Biochemist: The target is FlgB, a rod protein of the bacterial flagellar basal body, and the binder is a 92-residue miniprotein.

Target sequence: MSLFDSTQLALETAMRGASMRQELLTNNLANINTPGYQRQDLDFHSALKSAQASGVDPTEVSFRPSTDPTRTVRADGSGLDADQESATLAKNTLEYQALVQVLGARNTIMQIAMGVR

Starting binder sequence: SYAKRMIAIMLAMSEVAASVIERMPDPEPELLFIAANELLDLAKGAREHGVPVSPRMRRVHERFQRIFEEKFGGKDEQIRRILERIAEEMGK

Predicted structure:
Amino acid sequence: MSLFDSTQLALETAMRGASMRQELLTNNLANINTPGYQRQDLDFHSALKSAQASGVDPTEVSFRPSTDPTRTVRADGSGLDADQESATLAKNTLEYQALVQVLGARNTIMQIAMGVR
Amino acid sequence: SYAKRMIAIMLAMSEVAASVIERMPDPEPELLFIAANELLDLAKGAREHGVPVSPRMRRVHERFQRIFEEKFGGKDEQIRRILERIAEEMGK
């Protein structure tokens, strides 16, 4: 049963990715009216999923934020949709909270199992 | 036995993951894939240590199947394959 560590590491890596993405999405909202600002995002799910399929250590996954020049805030206020950015941020927040809940429960289960005397 | 106890601990972790995913309105497939991969390794470990597949383990597999159908419409090839491998490992 040596795979506790692999799953734990994958979940922790996903949480790190979600945390990084939250910062980027928050910046998008903070700059919703900043002409010239290019929308940022991070697709950590694809990177982690690919690493797991290939057997790569999840902790070695490198997350690289990206920008999208077609999603640039223009002087007339177009280019980014504040409602859509808010919805995307809310979804990422829920995913982060889910990862925290899963990891917290796993830690509790392990502490109970190791502390039973 | 030690193997039976470890399997029960890992099943509890799988049940927590299922509960969290079930409550999410629009989960990403990655979380289910991570949980299913753990269940596959658990099923392999049970077979390797001579521990019979329990009804509890079968219910977790069925629960992951329902999540897959309900949350993802059954439409992720990577998840579909790993759920099939779990069934094969359990001796279906």

What is the site like?

Structural biologist: It is almost entirely helical, with nonpolar residues such as Phe4, Leu11, Ala105 and Ile109 alongside charged ones such as Lys49, Lys91 and Arg106. The binder meets it mainly through helices 1 and 2 and the loop between them. Every structure and binding effect here is a computer prediction, not a measurement. Each variant is compared with the baseline, the best design up to that point.

Biochemist: What happens on changing binder isoleucine 34 to threonine, in helix 2?

Structural biologist: It is predicted to weaken binding greatly. Ile34 rests against the target's Ala10 and Leu11, whereas the threonine variant cannot be placed reliably on FlgB. A hydroxyl group probably suits that nonpolar patch poorly.

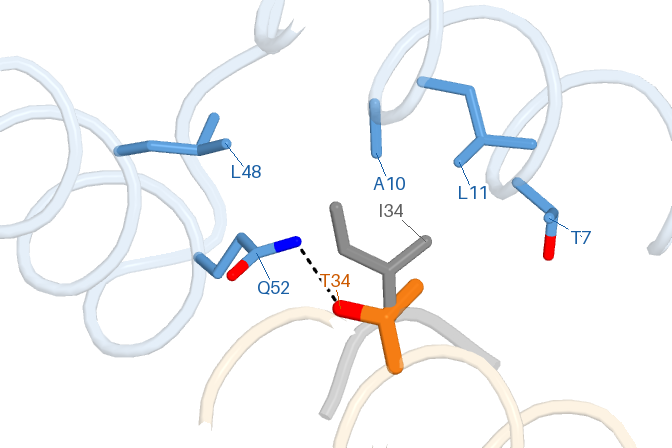
Binder isoleucine 34 to threonine, with the old side chain gray, the new one orange, and target residues including Ala10 and Leu11 blue. The close-ups each come from a single predicted structure, whose polar contacts are dashed; only those that persist from model to model count as bonds in the text.

Biochemist: And valine 16 to lysine, in helix 1?

Structural biologist: That variant is far inferior by the score, so the starting design remains the baseline. Val16 sits against the target's Ala105, and with lysine no dependable binding arrangement emerges. I infer that a long, charged side chain is hard to accommodate where the helices approach closely.

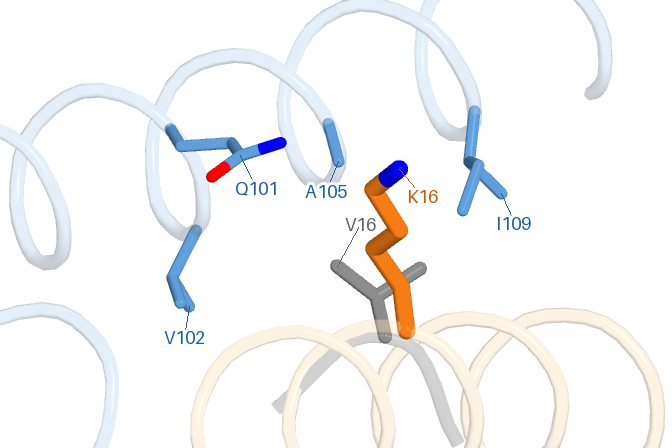
Binder valine 16 to lysine, with target Val102, Ala105 and Ile109.

Biochemist: What about methionine 10 to glycine, in the same helix?

Structural biologist: The substitution is predicted to be beneficial, and it joins the baseline. Met10 lies against the target's Phe4, which glycine hardly reaches, and binder Val20 also loses its contact with target Gln101. These contacts don't explain the gain, especially as glycine usually destabilizes a helix.

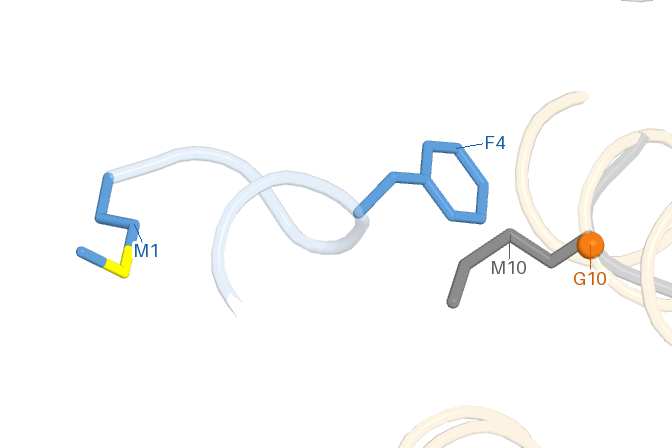
Binder methionine 10 to glycine, with target Met1 and Phe4.

Biochemist: How does glutamate 30 to tyrosine, in helix 2, fare?

Structural biologist: It is predicted to strengthen binding, so the baseline now carries both Gly10 and Tyr30. Glutamate touches the target's Leu48 and Lys49. Tyrosine gives up Lys49, keeps Leu48, and reaches Ala14, Phe44, His45 and Glu95, forming a hydrogen bond to Glu95. The ring plausibly covers nonpolar surface while its hydroxyl finds a polar partner. Elsewhere, binder Arg23 and Glu28 gain hydrogen bonds to target Gln101 and His45, respectively, and binder Ile34 meets target Thr7.

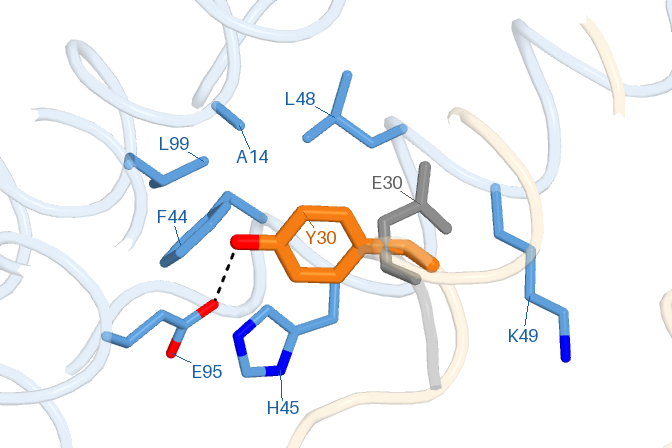
Binder glutamate 30 to tyrosine, with target Ala14, Phe44, His45, Leu48 and Glu95.

Biochemist: What does arginine 5 to lysine do in helix 1?

Structural biologist: It is predicted to be neutral and is not carried forward. In this baseline, arginine only grazes the target's Ala113, as does lysine, so there seems to be little at stake.

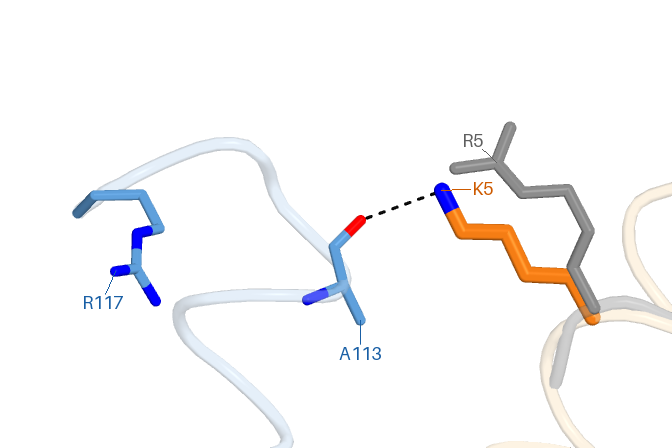
Binder arginine 5 to lysine, with target Ala113 and Arg117.

Biochemist: And glutamate 38 to tyrosine, in helix 2?

Structural biologist: That is predicted to be strongly deleterious. Glu38 touches the target's Thr7 and forms a salt bridge with its Arg106. Tyrosine keeps Thr7 and adds target Phe4, but makes no bond to Arg106. Binder Met13 also loses target Met110, and binder Ile34 loses target Thr7 and Leu11. The cost may come from the missing polar bond, from the bulky ring disturbing nearby packing, or both.

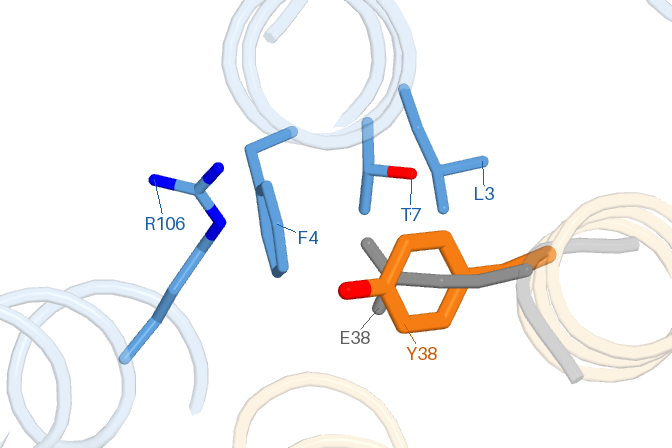
Binder glutamate 38 to tyrosine, with target Phe4, Thr7 and Arg106.

Biochemist: What about glutamate 38 to glutamine?

Structural biologist: By the score, it is level with the baseline. Glutamine keeps the target's Thr7, adds its Phe4, and replaces the salt bridge to Arg106 with a hydrogen bond, while binder Ile34 slips off Thr7. This suggests that an uncharged polar partner is enough for Arg106.

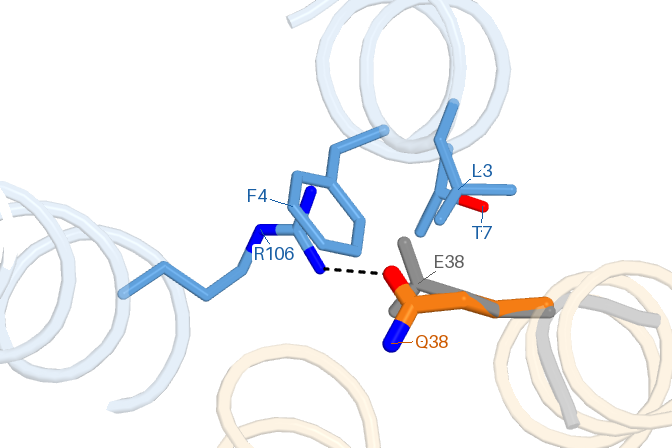
Binder glutamate 38 to glutamine, with target Phe4, Thr7 and Arg106.

Biochemist: And glutamate 38 to threonine?

Structural biologist: The predicted effect is neutral, and Glu38 stays. Threonine leaves the target's Thr7 for its Val102, Ala105 and Arg106, with a hydrogen bond to Arg106. That again fits a preference for a polar bond to the arginine, although the binder sits differently in this model, making the comparison less direct.

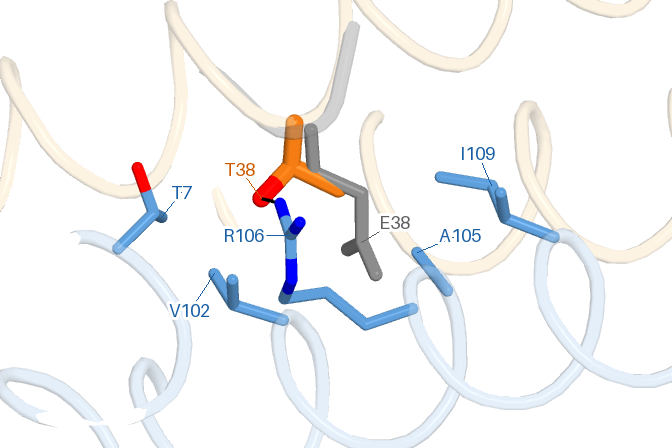
Binder glutamate 38 to threonine, with the old binder overlaid on the new pose beside target Val102, Ala105 and Arg106.

Biochemist: In helix 4, what comes of glutamine 78 to glutamate?

Structural biologist: Predicted binding is about the same, so the baseline holds. Both side chains lie against the target's Lys49, and a hydrogen bond to it becomes a salt bridge. Binder Arg23 loses its bond to target Gln101. Adding a charge to an existing polar pairing apparently brings no net advantage.

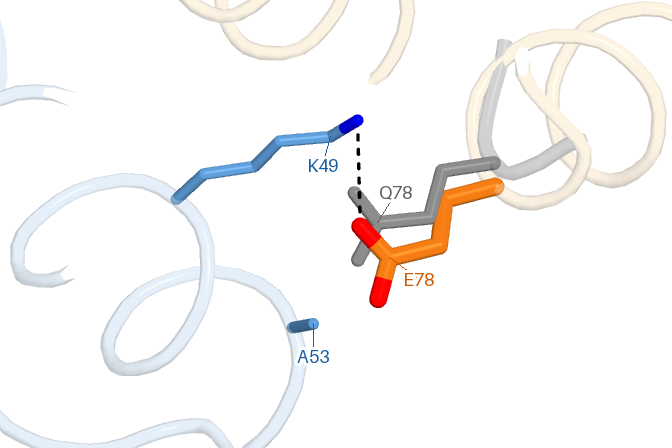
Binder glutamine 78 to glutamate, with target Lys49 and Ala53.

Biochemist: How about glutamate 28 to aspartate, in the loop before helix 2?

Structural biologist: It is predicted to be neutral. The shorter side chain keeps the hydrogen bond to the target's His45, but loses the salt bridge to its Lys91 and lies near its like-charged Glu95. Binder Tyr30 trades target Phe44 for Lys49, and binder Leu31 gains target Val102. Binder Arg23 loses its bond to target Gln101, and binder Asp26 packs less closely against Lys91. These shifts may offset one another, or simply matter little.

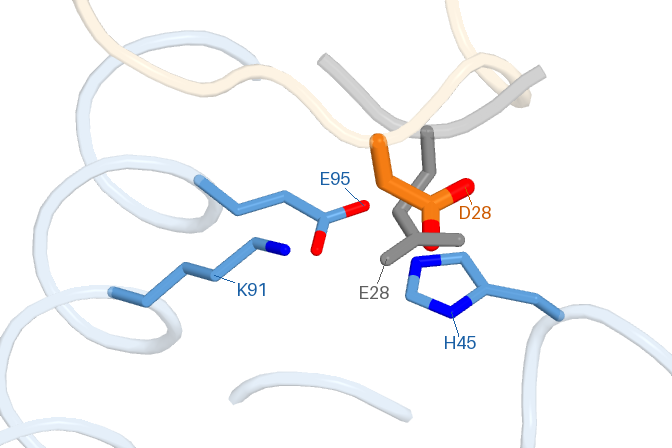
Binder glutamate 28 to aspartate, with target His45, Lys91 and Glu95.

Biochemist: What of leucine 42 to isoleucine, in helix 2?

Structural biologist: The variant is neither superior nor inferior by the score. Leucine leans on the target's Leu3, which isoleucine only brushes, while binder Glu38 gains contact with target Phe4. A close fit against Leu3 seems dispensable.

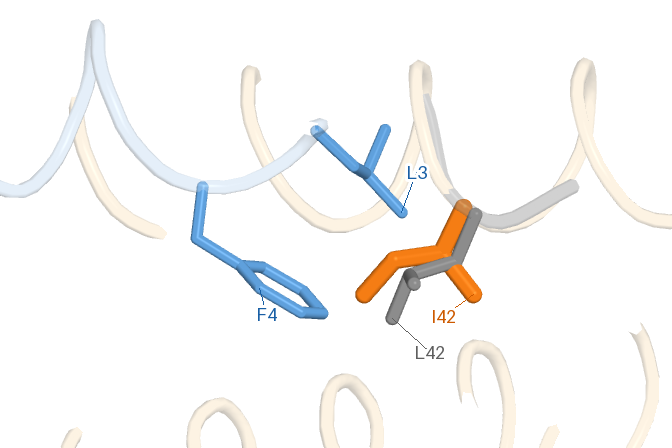
Binder leucine 42 to isoleucine, with target Leu3 and Phe4.

Biochemist: And asparagine 37 to glutamine, in that helix?

Structural biologist: Binding is predicted to be essentially unchanged. Either amide makes only glancing contact with the target's Gln52, so the extra length finds no new partner. The bond from binder Arg23 to target Gln101 disappears, again without evident cost.

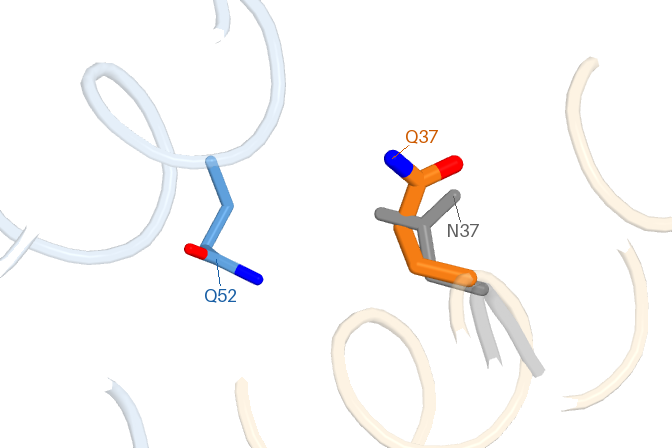
Binder asparagine 37 to glutamine, with target Gln52.

Biochemist: What happens with isoleucine 34 to valine?

Structural biologist: It is comparable by the score, and Ile34 stays. Valine holds the target's Thr7 and Leu11 but loses its Ala10. Binder Glu28 also loses its hydrogen bond to target His45, and binder Tyr30 its contact with target Phe44. Since valine resembles threonine in shape, polarity is the likelier problem with threonine here, though the two substitutions are made on different baselines.

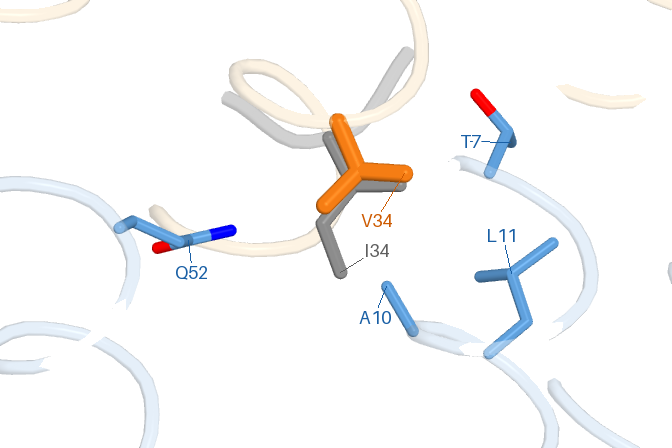
Binder isoleucine 34 to valine, with target Thr7, Ala10 and Leu11.

Biochemist: Back in the loop, how does aspartate 26 to tryptophan fare?

Structural biologist: The prediction is neutral. Aspartate touches the target's Lys91 and forms a salt bridge with it, while tryptophan simply lies against it. Either the ring compensates for the lost charge pair, or that pair contributes little.

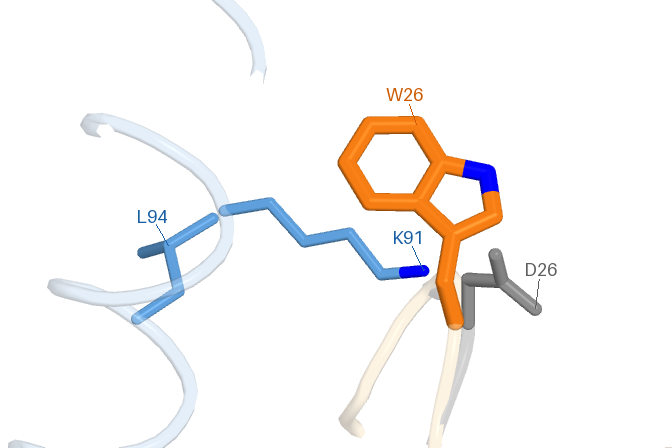
Binder aspartate 26 to tryptophan, with target Lys91 and Leu94.

Biochemist: And glutamate 28 to alanine?

Structural biologist: It is predicted neither to strengthen nor to weaken binding. Alanine still touches the target's His45, but gives up both the hydrogen bond to it and the salt bridge to target Lys91. Neither polar interaction appears essential.

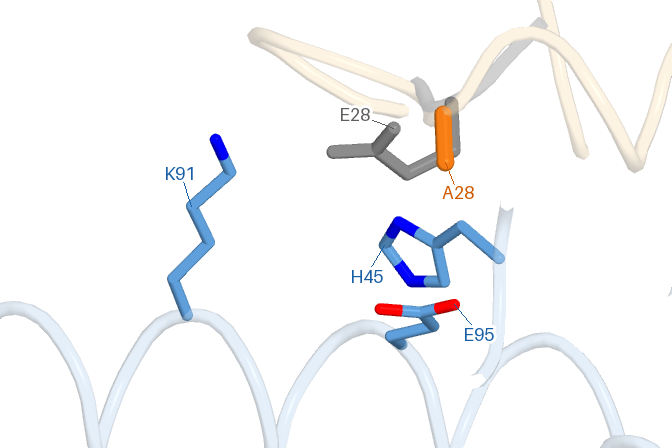
Binder glutamate 28 to alanine, with target His45, Lys91 and Glu95.

Biochemist: What about isoleucine 9 to tryptophan, in helix 1?

Structural biologist: That roughly matches the baseline by the score. Isoleucine contacts the target's Phe4 and Ala113. Tryptophan keeps Ala113 and exchanges Phe4 for target Ile109, which binder Ala12 no longer touches. The larger ring seems merely to redistribute the packing.

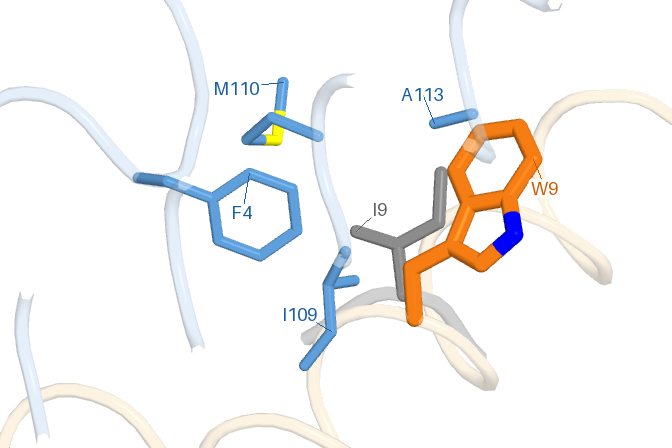
Binder isoleucine 9 to tryptophan, with target Phe4, Ile109 and Ala113.

Biochemist: And methionine 6 to leucine, also in helix 1?

Structural biologist: The substitution is predicted to be neutral and is not kept. Methionine reaches the target's Met1 and Phe4, whereas leucine only skims Phe4. Packing at this end of the helix appears forgiving.

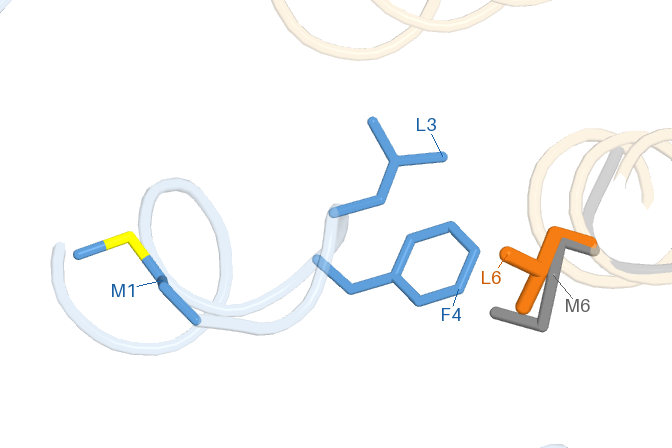
Binder methionine 6 to leucine, with target Met1, Leu3 and Phe4.

Biochemist: What does glutamate 28 to isoleucine do?

Structural biologist: It is predicted to weaken binding. Isoleucine touches the target's His45 and Glu95, without glutamate's bonds to His45 and Lys91. Alanine lacks those bonds too, so their loss is an unlikely explanation. More tellingly, binder Tyr30 loses target Phe44 and both its packing and its hydrogen bond with Glu95. Neutral variants also lose the Phe44 contact, so I suspect the branched side chain does its harm by separating Tyr30 from Glu95.

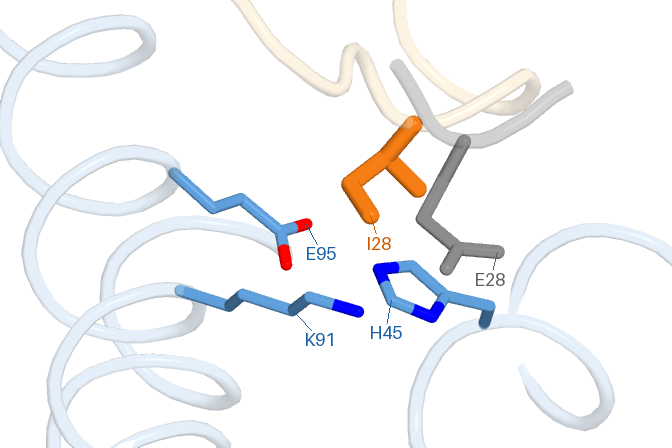
Binder glutamate 28 to isoleucine, with target His45, Lys91 and Glu95.

Biochemist: Which design is best overall?

Structural biologist: The one combining methionine 10 to glycine with glutamate 30 to tyrosine. It is far superior to the start by the score, and its interface is predicted with confidence.

Final binder sequence: SYAKRMIAIGLAMSEVAASVIERMPDPEPYLLFIAANELLDLAKGAREHGVPVSPRMRRVHERFQRIFEEKFGGKDEQIRRILERIAEEMGK

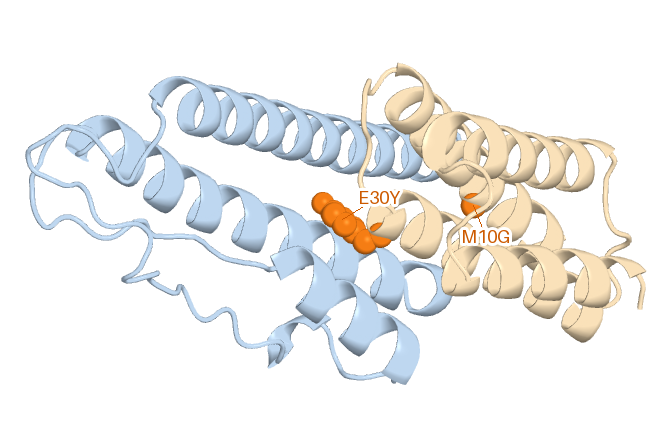
The whole final complex, with FlgB pale blue, the binder pale orange, and the substituted positions 10 and 30 as orange spheres.

Biochemist: So what does this target want from a binder?

Structural biologist: The predictions favor nonpolar packing supported by well-placed polar bonds. On the binder, that means a compact nonpolar residue such as Val16 against target Ala105, and isoleucine or valine at 34 against target Leu11. They favor tyrosine at 30, lying against target His45 and Leu48 and bonding to Glu95, and a residue at 38 that can bond to target Arg106: glutamate, glutamine or, with altered docking, threonine. Glycine is preferred to methionine at 10, for unclear reasons. Binder Met13 and Val20 also pack into the interface, though no variant probes them.

Binder positions 5, 6, 9, 26, 37, 42 and 78 tolerate the substitutions examined, without gain. The predictions argue against lysine at 16, threonine at 34 and tyrosine at 38, and less strongly against isoleucine at 28, where a side chain seems to matter mainly by leaving Tyr30 room to reach the target's Glu95.